# Reading a nanobody interface on a Streptomyces cupin

A tryptophan on a β-strand marks this site on a Streptomyces cupin, a surface that mixes aromatic rings, charged side chains and exposed backbone. The binder is a nanobody with three recognition loops, CDR1 to CDR3. All structures and changes in binding here come from computation, not experiment.

Target sequence: MSLLKTIDPNPSFAPQESGPLPERLISGNPTYKTWAQDAARGETIKTGVWEATPGETRSIKGELFEFCHILSGVIELTPEGGEPVVYKAGDSFVMKPGFVGVWKTIETVRKIYLTVS

Starting nanobody: EVQLVESGGGLVQPGGSLRLSCAASGFTFSNYDMGWFRQAPGQEREFVALITASEGRTDYEDSAKGRFTISRDNAKNTVYLQMNSLKPEDTGVYFCAAEFFDPHDGSYPEYWGQGTQVTVSS

Predicted structure:
């Protein structure tokens, strides 16, 4: 098993397709694609590429830490009790354990994600 | 179309063993965490066991630890539950589930089988 793994921002293999949990959907009909690319430490660390079409959902991280790097598209992320922040290509951010907020995909967004659970 | 088909249930005496199988189709099996849940009459579905997709890590509810073993065969698109030292409290319908991980929403059971009956009584 290689100890160096390249993450492909434009993967050619088929993604897992999904959508938001019904209880998290606020508006629109967003659809998701996930290209899982690597995992470590007994799958507590996961990384790959994720894509979402426009729509608005609650974002509830629970115990999950998530680092995001936006490859394309536009989102607006509003922390509970806070002000909205717009993220677009080239931007990076983290959502720490306990984060609750609203994720609004304005233009189809693609990101590199890394999650720690 | 996604299908999860359980088999291997039946009637067994306390202390006995059963091996459940769940044959999967309609999705890329090797990408999904797979689990077993059980439901006794009048009760909610309860988690029993989980096996992860990429590293085969397993997790069990407390009463199953040491008695049950979950395993998977990605070449056959099948997940198994070996149940040993069965007790009357293990009685119920056992469901196979395919757990989806979405970095946005986390992990949740997305697809369910129809279930197979396990009855432990003398």
């Amino acid at each position: 098993m290689s100890l160096l793994k390249t993450i492909d921002p434009n993967p050619s293999f088929a993604p897992q397709e999904s959508g938001p949990l019904p209880e998290r959907l606020i508006s629109g009909n967003p659809t998701y694609k996930t290209w899982a690319q690597d995992a470590a430490r007994g799958e507590t660390i996961k990384t790959g590429v994720w894509e979402a079409t426009p729509g608005e959902t609650r974002s509830i991280k629970g115990e999950l830490f998530e680092f995001c790097h936006i490859l394309s598209g536009v989102i607006e992320l509003t922390p509970e009790g806070g002000e909205p922040v717009v993220y677009k290509a080239g931007d990076s951010f983290v959502m720490k354990p306990g984060f609750v907020g609203v994720w609004k995909t304005i233009e189809t967004v693609r990101k590199i994600y890394l999650t720690v659970s | 179309e996604v299908q999860l088909v359980e088999s291997g249930g039946g009637l067994v005496q306390p202390g006995g063993s059963l091996r459940l199988s769940c044959a999967a189709s309609g999705f890329t099996f090797s990408n999904y965490d797979m689990g077993w849940f059980r439901q006794a009459p009048g009760q909610e579905r309860e988690f029993v066991a989980l096996i992860t997709a990429s590293e085969g890590r397993t997790d069990y509810e407390d009463s199953a630890k040491g008695r049950f073993t979950i395993s998977r065969d990605n070449a056959k698109n099948t997940v198994y539950l070996q149940m040993n030292s069965l007790k009357p409290e293990d009685t119920g319908v056992y469901f196979c589930a395919a757990e989806f991980f979405d970095p946005h929403d986390g992990s949740y059971p997305e697809y369910w089988g129809q279930g197979t009956q396990v009855t432990v009584s003398s």

Numbering is sequential along each chain and follows no antibody scheme. Each step makes replacements in the baseline, the best design so far, and is compared with it.

## p.Glu55Asn

Q: What happens when an amide replaces this CDR2 acid?

A: Predicted affinity is about the same, so the starting design remains the baseline. Neither version can be placed reliably on the target, leaving no contacts to interpret.

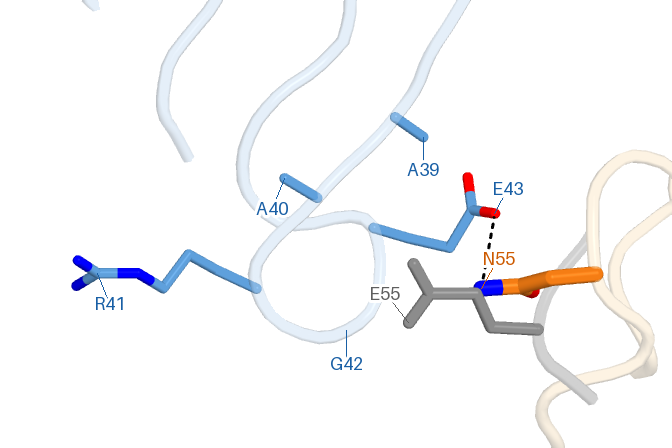
The p.Glu55Asn site, with the old side chain gray, the new one orange and target residues Ala39 to Glu43 blue. Only one of the repeated predictions is pictured each time, with dashes for its possible hydrogen bonds; the text counts only contacts that most of the models share.

## p.Ser54Ile

Q: How does a branched hydrocarbon compare with serine in CDR2?

A: Predicted affinity rises, and Ile54 joins the baseline. The previously uncertain complex now has a well-defined arrangement, with Ile54 against target Asp38 and Ala39. Added nonpolar surface probably helps seat the loop on this strand.

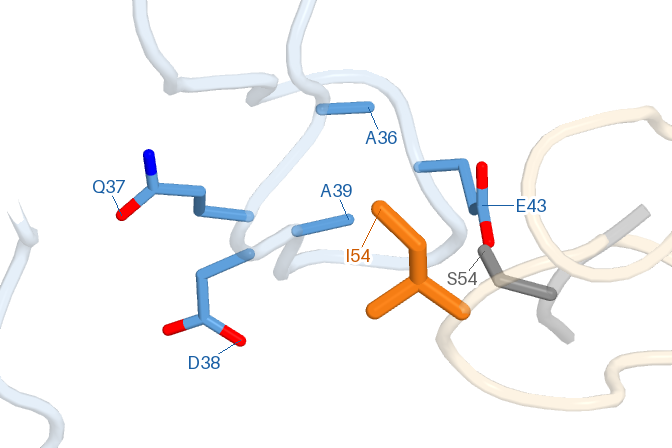
The p.Ser54Ile site with target Ala36 to Ala39 and Glu43.

## p.Phe29Ser/p.Tyr108Arg

Q: What follows when aromatics in CDR1 and CDR3 become serine and arginine?

A: The pair is predicted to be neutral and is not kept. Neither residue at binder position 29 contacts the target consistently. Tyr108 rests on target Leu21, whereas Arg108 lies near the similarly positive target Lys46, and binder Asp105 loses its salt bridge to target Arg24. These seemingly unfavorable changes do not explain the level result.

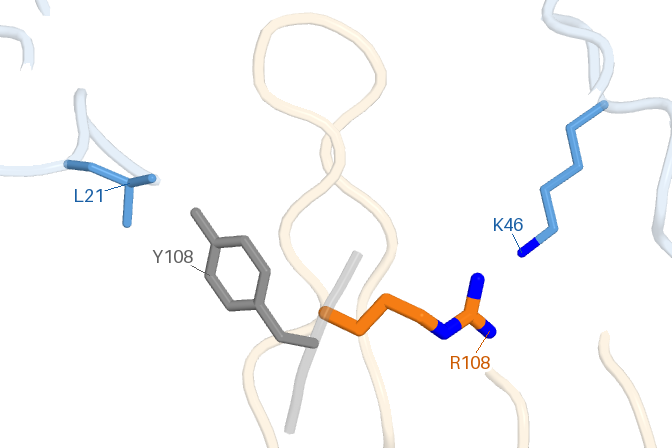
The p.Tyr108Arg site with target Leu21 and Lys46.

## p.Pro103Trp

Q: What does tryptophan do in place of this CDR3 proline?

A: Predicted affinity falls sharply, so proline stays. Pro103 fits against target Trp50 and Tyr113, and its backbone hydrogen-bonds to target Lys61. The variant has no reliable placement, suggesting that the compact ring supplies a fit or loop shape that a bulky indole cannot.

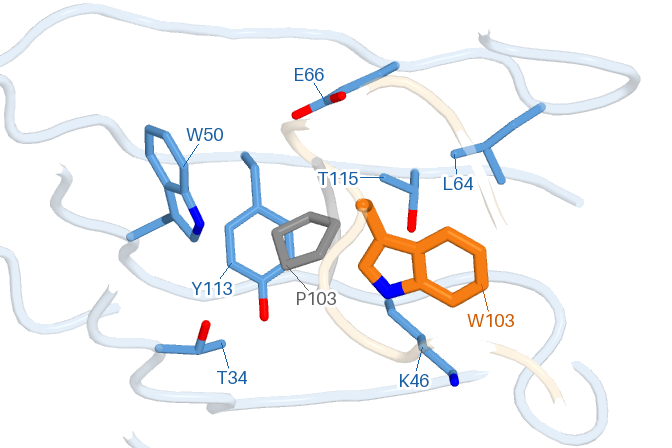
The p.Pro103Trp site amid target residues including Trp50 and Tyr113.

## p.Glu55Trp

Q: How does a large aromatic fare at CDR2 position 55?

A: The modelled interaction is about as strong as before, and the baseline stands. Glu55 touches target Ala39, Ala40 and Glu43, with hydrogen bonds to the latter two. Trp55 lacks those bonds and covers target Gln37 to Ala39 and Glu43, while binder Ile54 loses its packing on Asp38 and Ala39. One contact may simply substitute for another.

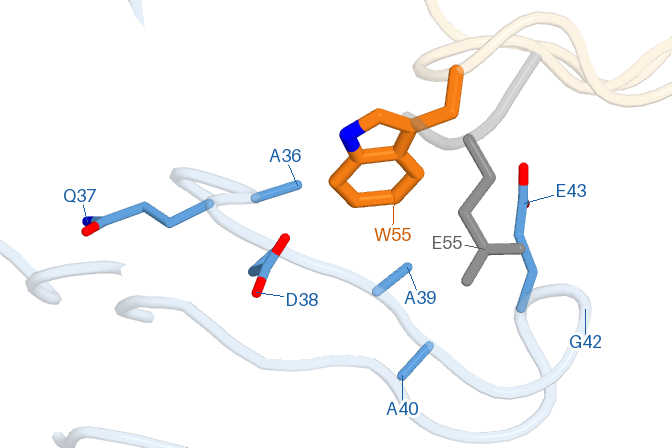
The p.Glu55Trp site with target Ala36 to Ala40, Gly42 and Glu43.

## p.Asp105Tyr

Q: What comes of exchanging this CDR3 acid for tyrosine?

A: The variant is predicted to bind far worse and is dropped. Asp105 forms a salt bridge with target Arg24, lies against target Leu21 and hydrogen-bonds to its backbone. Tyrosine leaves the complex poorly defined, plausibly because a large neutral ring cannot reproduce that short, charged anchor.

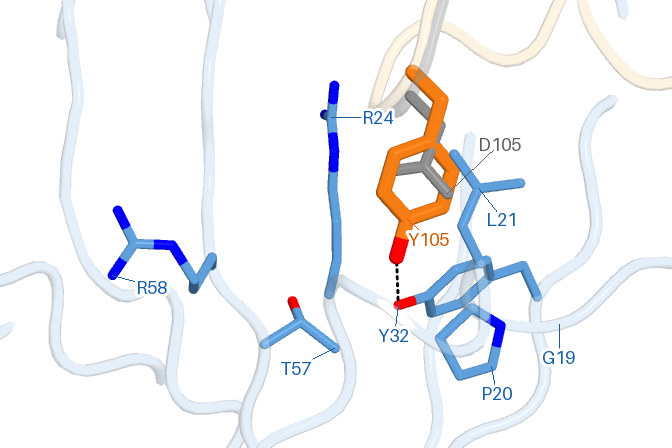
The p.Asp105Tyr site with target residues including Leu21 and Arg24.

## p.Thr52Ser

Q: Does removing a methyl group from CDR2 matter?

A: Predicted affinity is lower, and threonine remains. Thr52 both touches and hydrogen-bonds to target Glu43. Serine retains a hydroxyl but yields no dependable arrangement, so the methyl may provide packing or orient that hydroxyl.

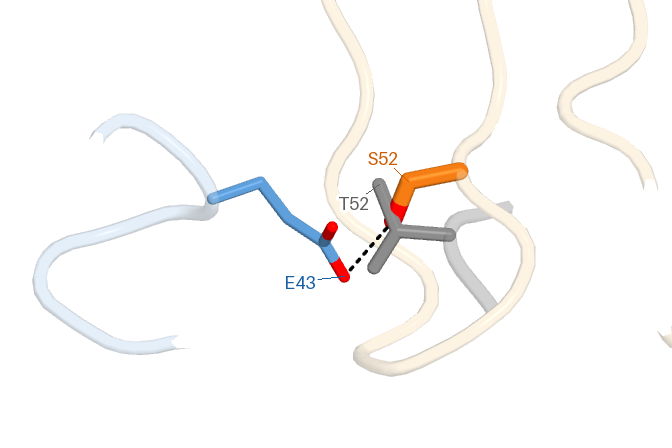
The p.Thr52Ser site beside target Glu43.

## p.Phe100Val

Q: What is the effect of shrinking this CDR3 side chain to valine?

A: The modelled interaction gets stronger, and Val100 is carried forward. Phe100 lies on target Gln16 and Ser18, while valine only grazes Gln16. Some contacts elsewhere disappear, but the binder backbone gains hydrogen bonds from Phe101 to target Gln16 and Thr34, and from His104 to target Arg24. Less bulk may let the loop settle more snugly.

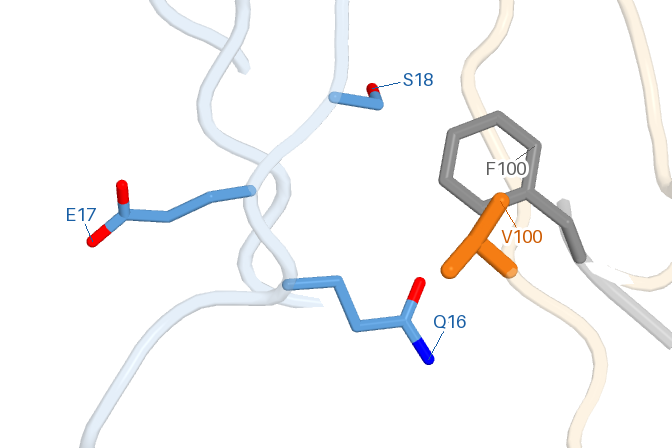
The p.Phe100Val site with target Gln16, Glu17 and Ser18.

## p.Tyr108Arg

Q: How does this CDR3 replacement behave alone, on the Val100 baseline?

A: It is predicted to be beneficial and is kept. Tyr108 now only brushes target Ser18 and Gly19, whereas arginine, a long, flexible donor, hydrogen-bonds to the Gly19 backbone. The earlier neutral step included Ser29 and Phe100 in the binder, and either could account for the difference.

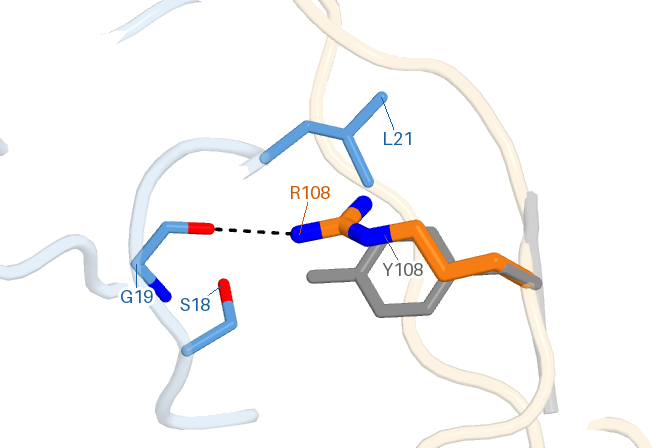
The p.Tyr108Arg site with target Ser18, Gly19 and Leu21.

## p.His104Ser

Q: What happens when serine replaces the CDR3 histidine?

A: Predicted affinity hardly moves, and the baseline keeps histidine. His104 sits against target Trp50 and Trp103 and hydrogen-bonds to target Lys111, while serine merely skims target Arg24, Ile60 and Lys61. New contacts elsewhere may compensate, including binder Phe101 against target Thr115.

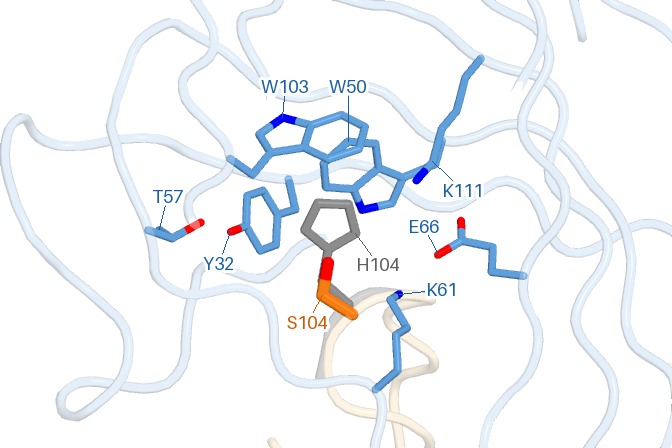
The p.His104Ser site with target residues including Trp50, Trp103 and Lys111.

## p.Tyr32Ile

Q: How does isoleucine compare with this CDR1 tyrosine?

A: The modelled interaction gets much weaker, so tyrosine is retained. Both side chains touch target Gln16, so that contact does not explain the drop. Neighboring binder Asn31 loses its hydrogen bonds to target Ala14 and Gln16, which suggests that the ring helps position CDR1.

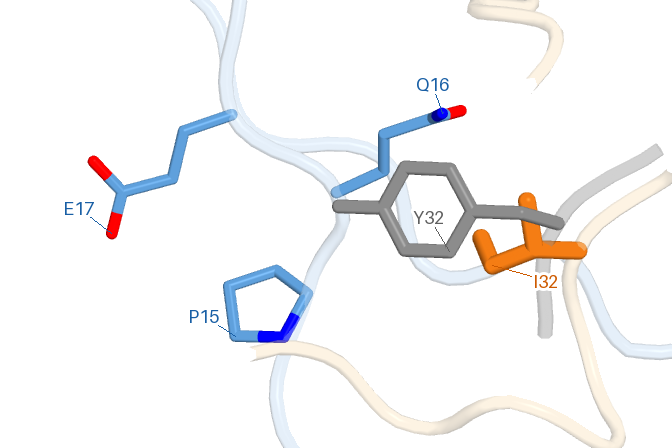
The p.Tyr32Ile site with target Pro15, Gln16 and Glu17.

## p.Val100Phe/p.Pro109Arg

Q: What results from restoring phenylalanine while exchanging a CDR3 proline for arginine?

A: Predicted affinity is far lower, and neither replacement is kept. Binder position 100 shifts from target Ser18 to Gln16 and Thr34. Arg109 hydrogen-bonds to the target Gly19 backbone, where proline has no lasting contact, but the backbones of binder Asn31 and Phe101 lose their bonds to target Gln16. Renewed bulk, lost proline rigidity or both could be responsible.

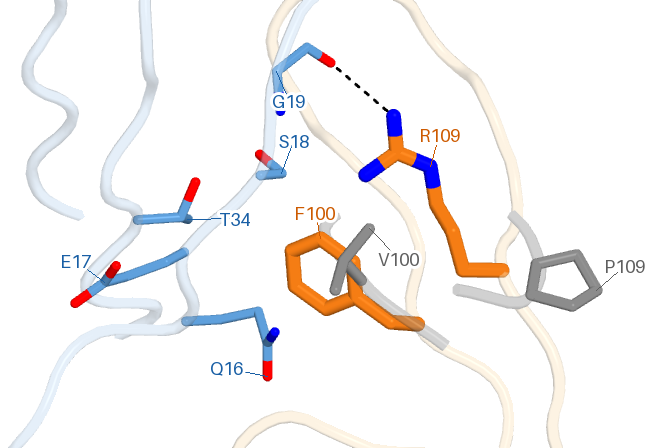
The p.Val100Phe/p.Pro109Arg sites with target Gln16 to Gly19 and Thr34.

## p.Asn31Phe

Q: What does an aromatic ring do in place of this CDR1 amide?

A: The replacement is predicted to be deleterious, and Asn31 stays. Phenylalanine lies against target Phe13 and Ala14 and preserves the backbone bond to target Gln16, but it cannot make asparagine's hydrogen bond to the Ala14 backbone. The new packing apparently does not repay that loss and those elsewhere.

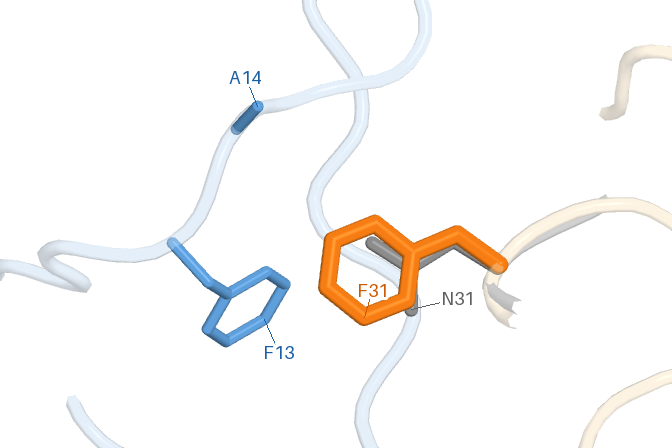
The p.Asn31Phe site with target Phe13 and Ala14.

## p.Ser107Glu/p.Tyr111Ser

Q: How does CDR3 respond to gaining an acid and losing a ring?

A: Predicted affinity falls, leaving the baseline unchanged. Glu107 turns serine's hydrogen bond with target Lys46 into a salt bridge, while Ser111 gives up tyrosine's bond to the target Glu17 backbone. Binder Thr52 also loses its bond to target Glu43. The losses may outweigh the new charge pair, though neither replacement can be blamed separately.

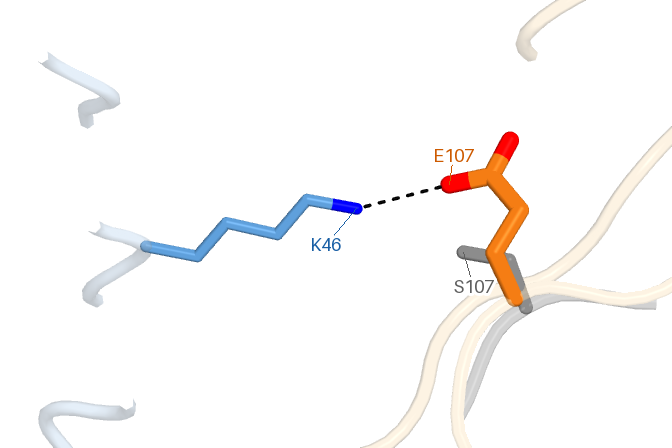
The p.Ser107Glu site beside target Lys46.

## p.Glu55Met/p.Asp102Ile

Q: What happens when acids in CDR2 and CDR3 both become nonpolar?

A: The variant is predicted to bind better, and both replacements enter the baseline. Like Glu55, Met55 covers target Ala39, Ala40, Gly42 and Glu43. It forgoes hydrogen bonds to the target backbone but removes a negative charge beside Glu43. Ile102, like aspartate, rests on target Tyr32. Reduced repulsion, a more hydrophobic partner for that ring, or both may explain the gain.

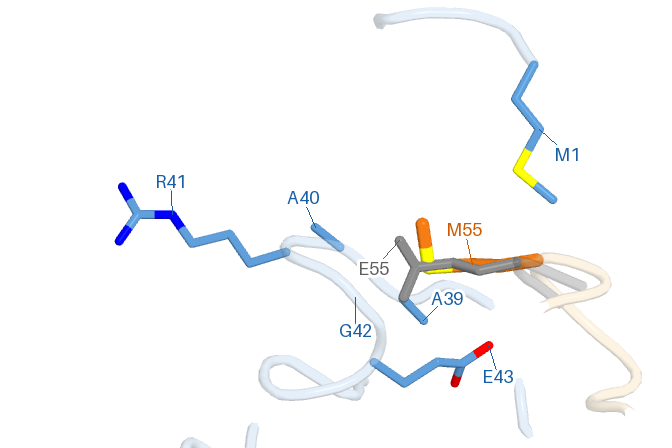
The p.Glu55Met site with target residues including Ala39 to Glu43.

## p.Val100Asn

Q: How does a polar residue of similar size fare at CDR3 position 100?

A: Predicted affinity falls steeply, so valine remains. Val100 now touches target Gln16 and Ser18. Asparagine keeps the Gln16 contact and hydrogen-bonds to the target Glu17 backbone, but binder Tyr32 and Tyr111 lose their own bonds to that backbone. The amide may be displacing better-placed partners.

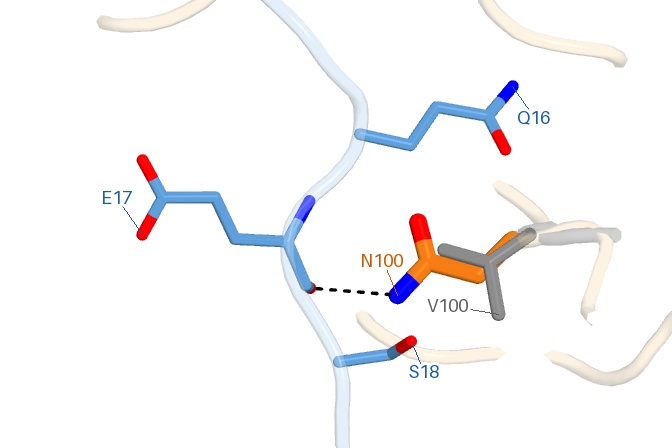
The p.Val100Asn site with target Gln16, Glu17 and Ser18.

## p.Ile54Val

Q: Does shortening this CDR2 side chain by one carbon matter?

A: The change is predicted to be neutral, and the baseline retains isoleucine. Ile54 spans target Ala36, Gln37 and Asp38, and valine still reaches Ala36 and Asp38. Either branched hydrocarbon seems sufficient for this strand.

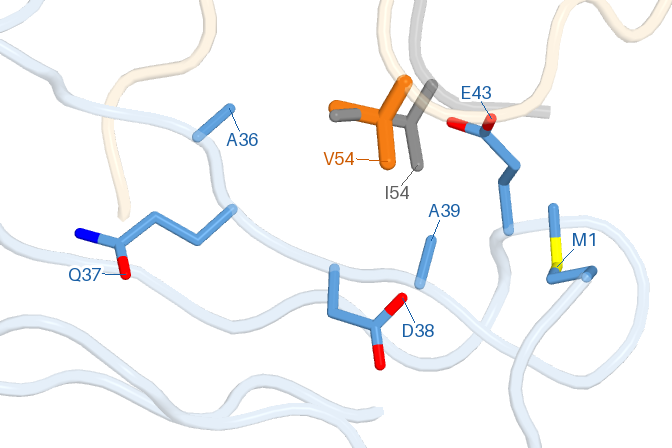
The p.Ile54Val site with target residues including Ala36 to Ala39.

## What this target wants from a binder

The best design overall carries p.Ser54Ile/p.Glu55Met/p.Phe100Val/p.Asp102Ile/p.Tyr108Arg. Its predicted affinity is far higher than that of the start, and its interface is modelled with confidence.

Final nanobody: EVQLVESGGGLVQPGGSLRLSCAASGFTFSNYDMGWFRQAPGQEREFVALITAIMGRTDYEDSAKGRFTISRDNAKNTVYLQMNSLKPEDTGVYFCAAEVFIPHDGSRPEYWGQGTQVTVSS

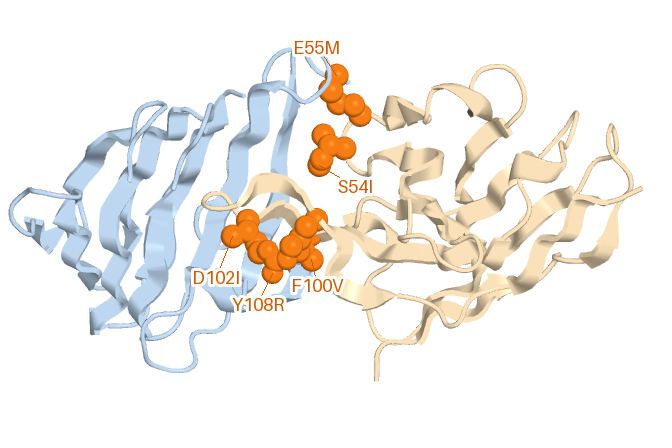
The whole final complex, with the target pale blue, the binder pale orange and side chains that differ from the start as orange spheres.

In CDR3, the predictions favor compact Pro103 against target Trp50 and Tyr113, acidic Asp105 opposite target Arg24, and small, nonpolar Val100 beside target Gln16 and Ser18. In that setting, Arg108 is favored for reaching the target Gly19 backbone. Binder Phe101 contacts target Lys46, Tyr113 and Thr115 but is never varied, while position 104 tolerates serine.

In CDR1, they favor the Asn31 amide and the Tyr32 ring along target Ala14 to Glu17. In CDR2, they favor Thr52 at target Glu43 and isoleucine or valine at position 54. Nonpolar Met55 and Ile102 are supported only as a pair, as is keeping binder Ser107 and Tyr111.

The predictions argue against large aromatics at binder positions 31, 100, 103 and 105, isoleucine at 32, serine at 52 and asparagine at 100. A new hydrogen bond or salt bridge can accompany lower predicted affinity, so each replacement is best judged together with what its neighbors gain or lose.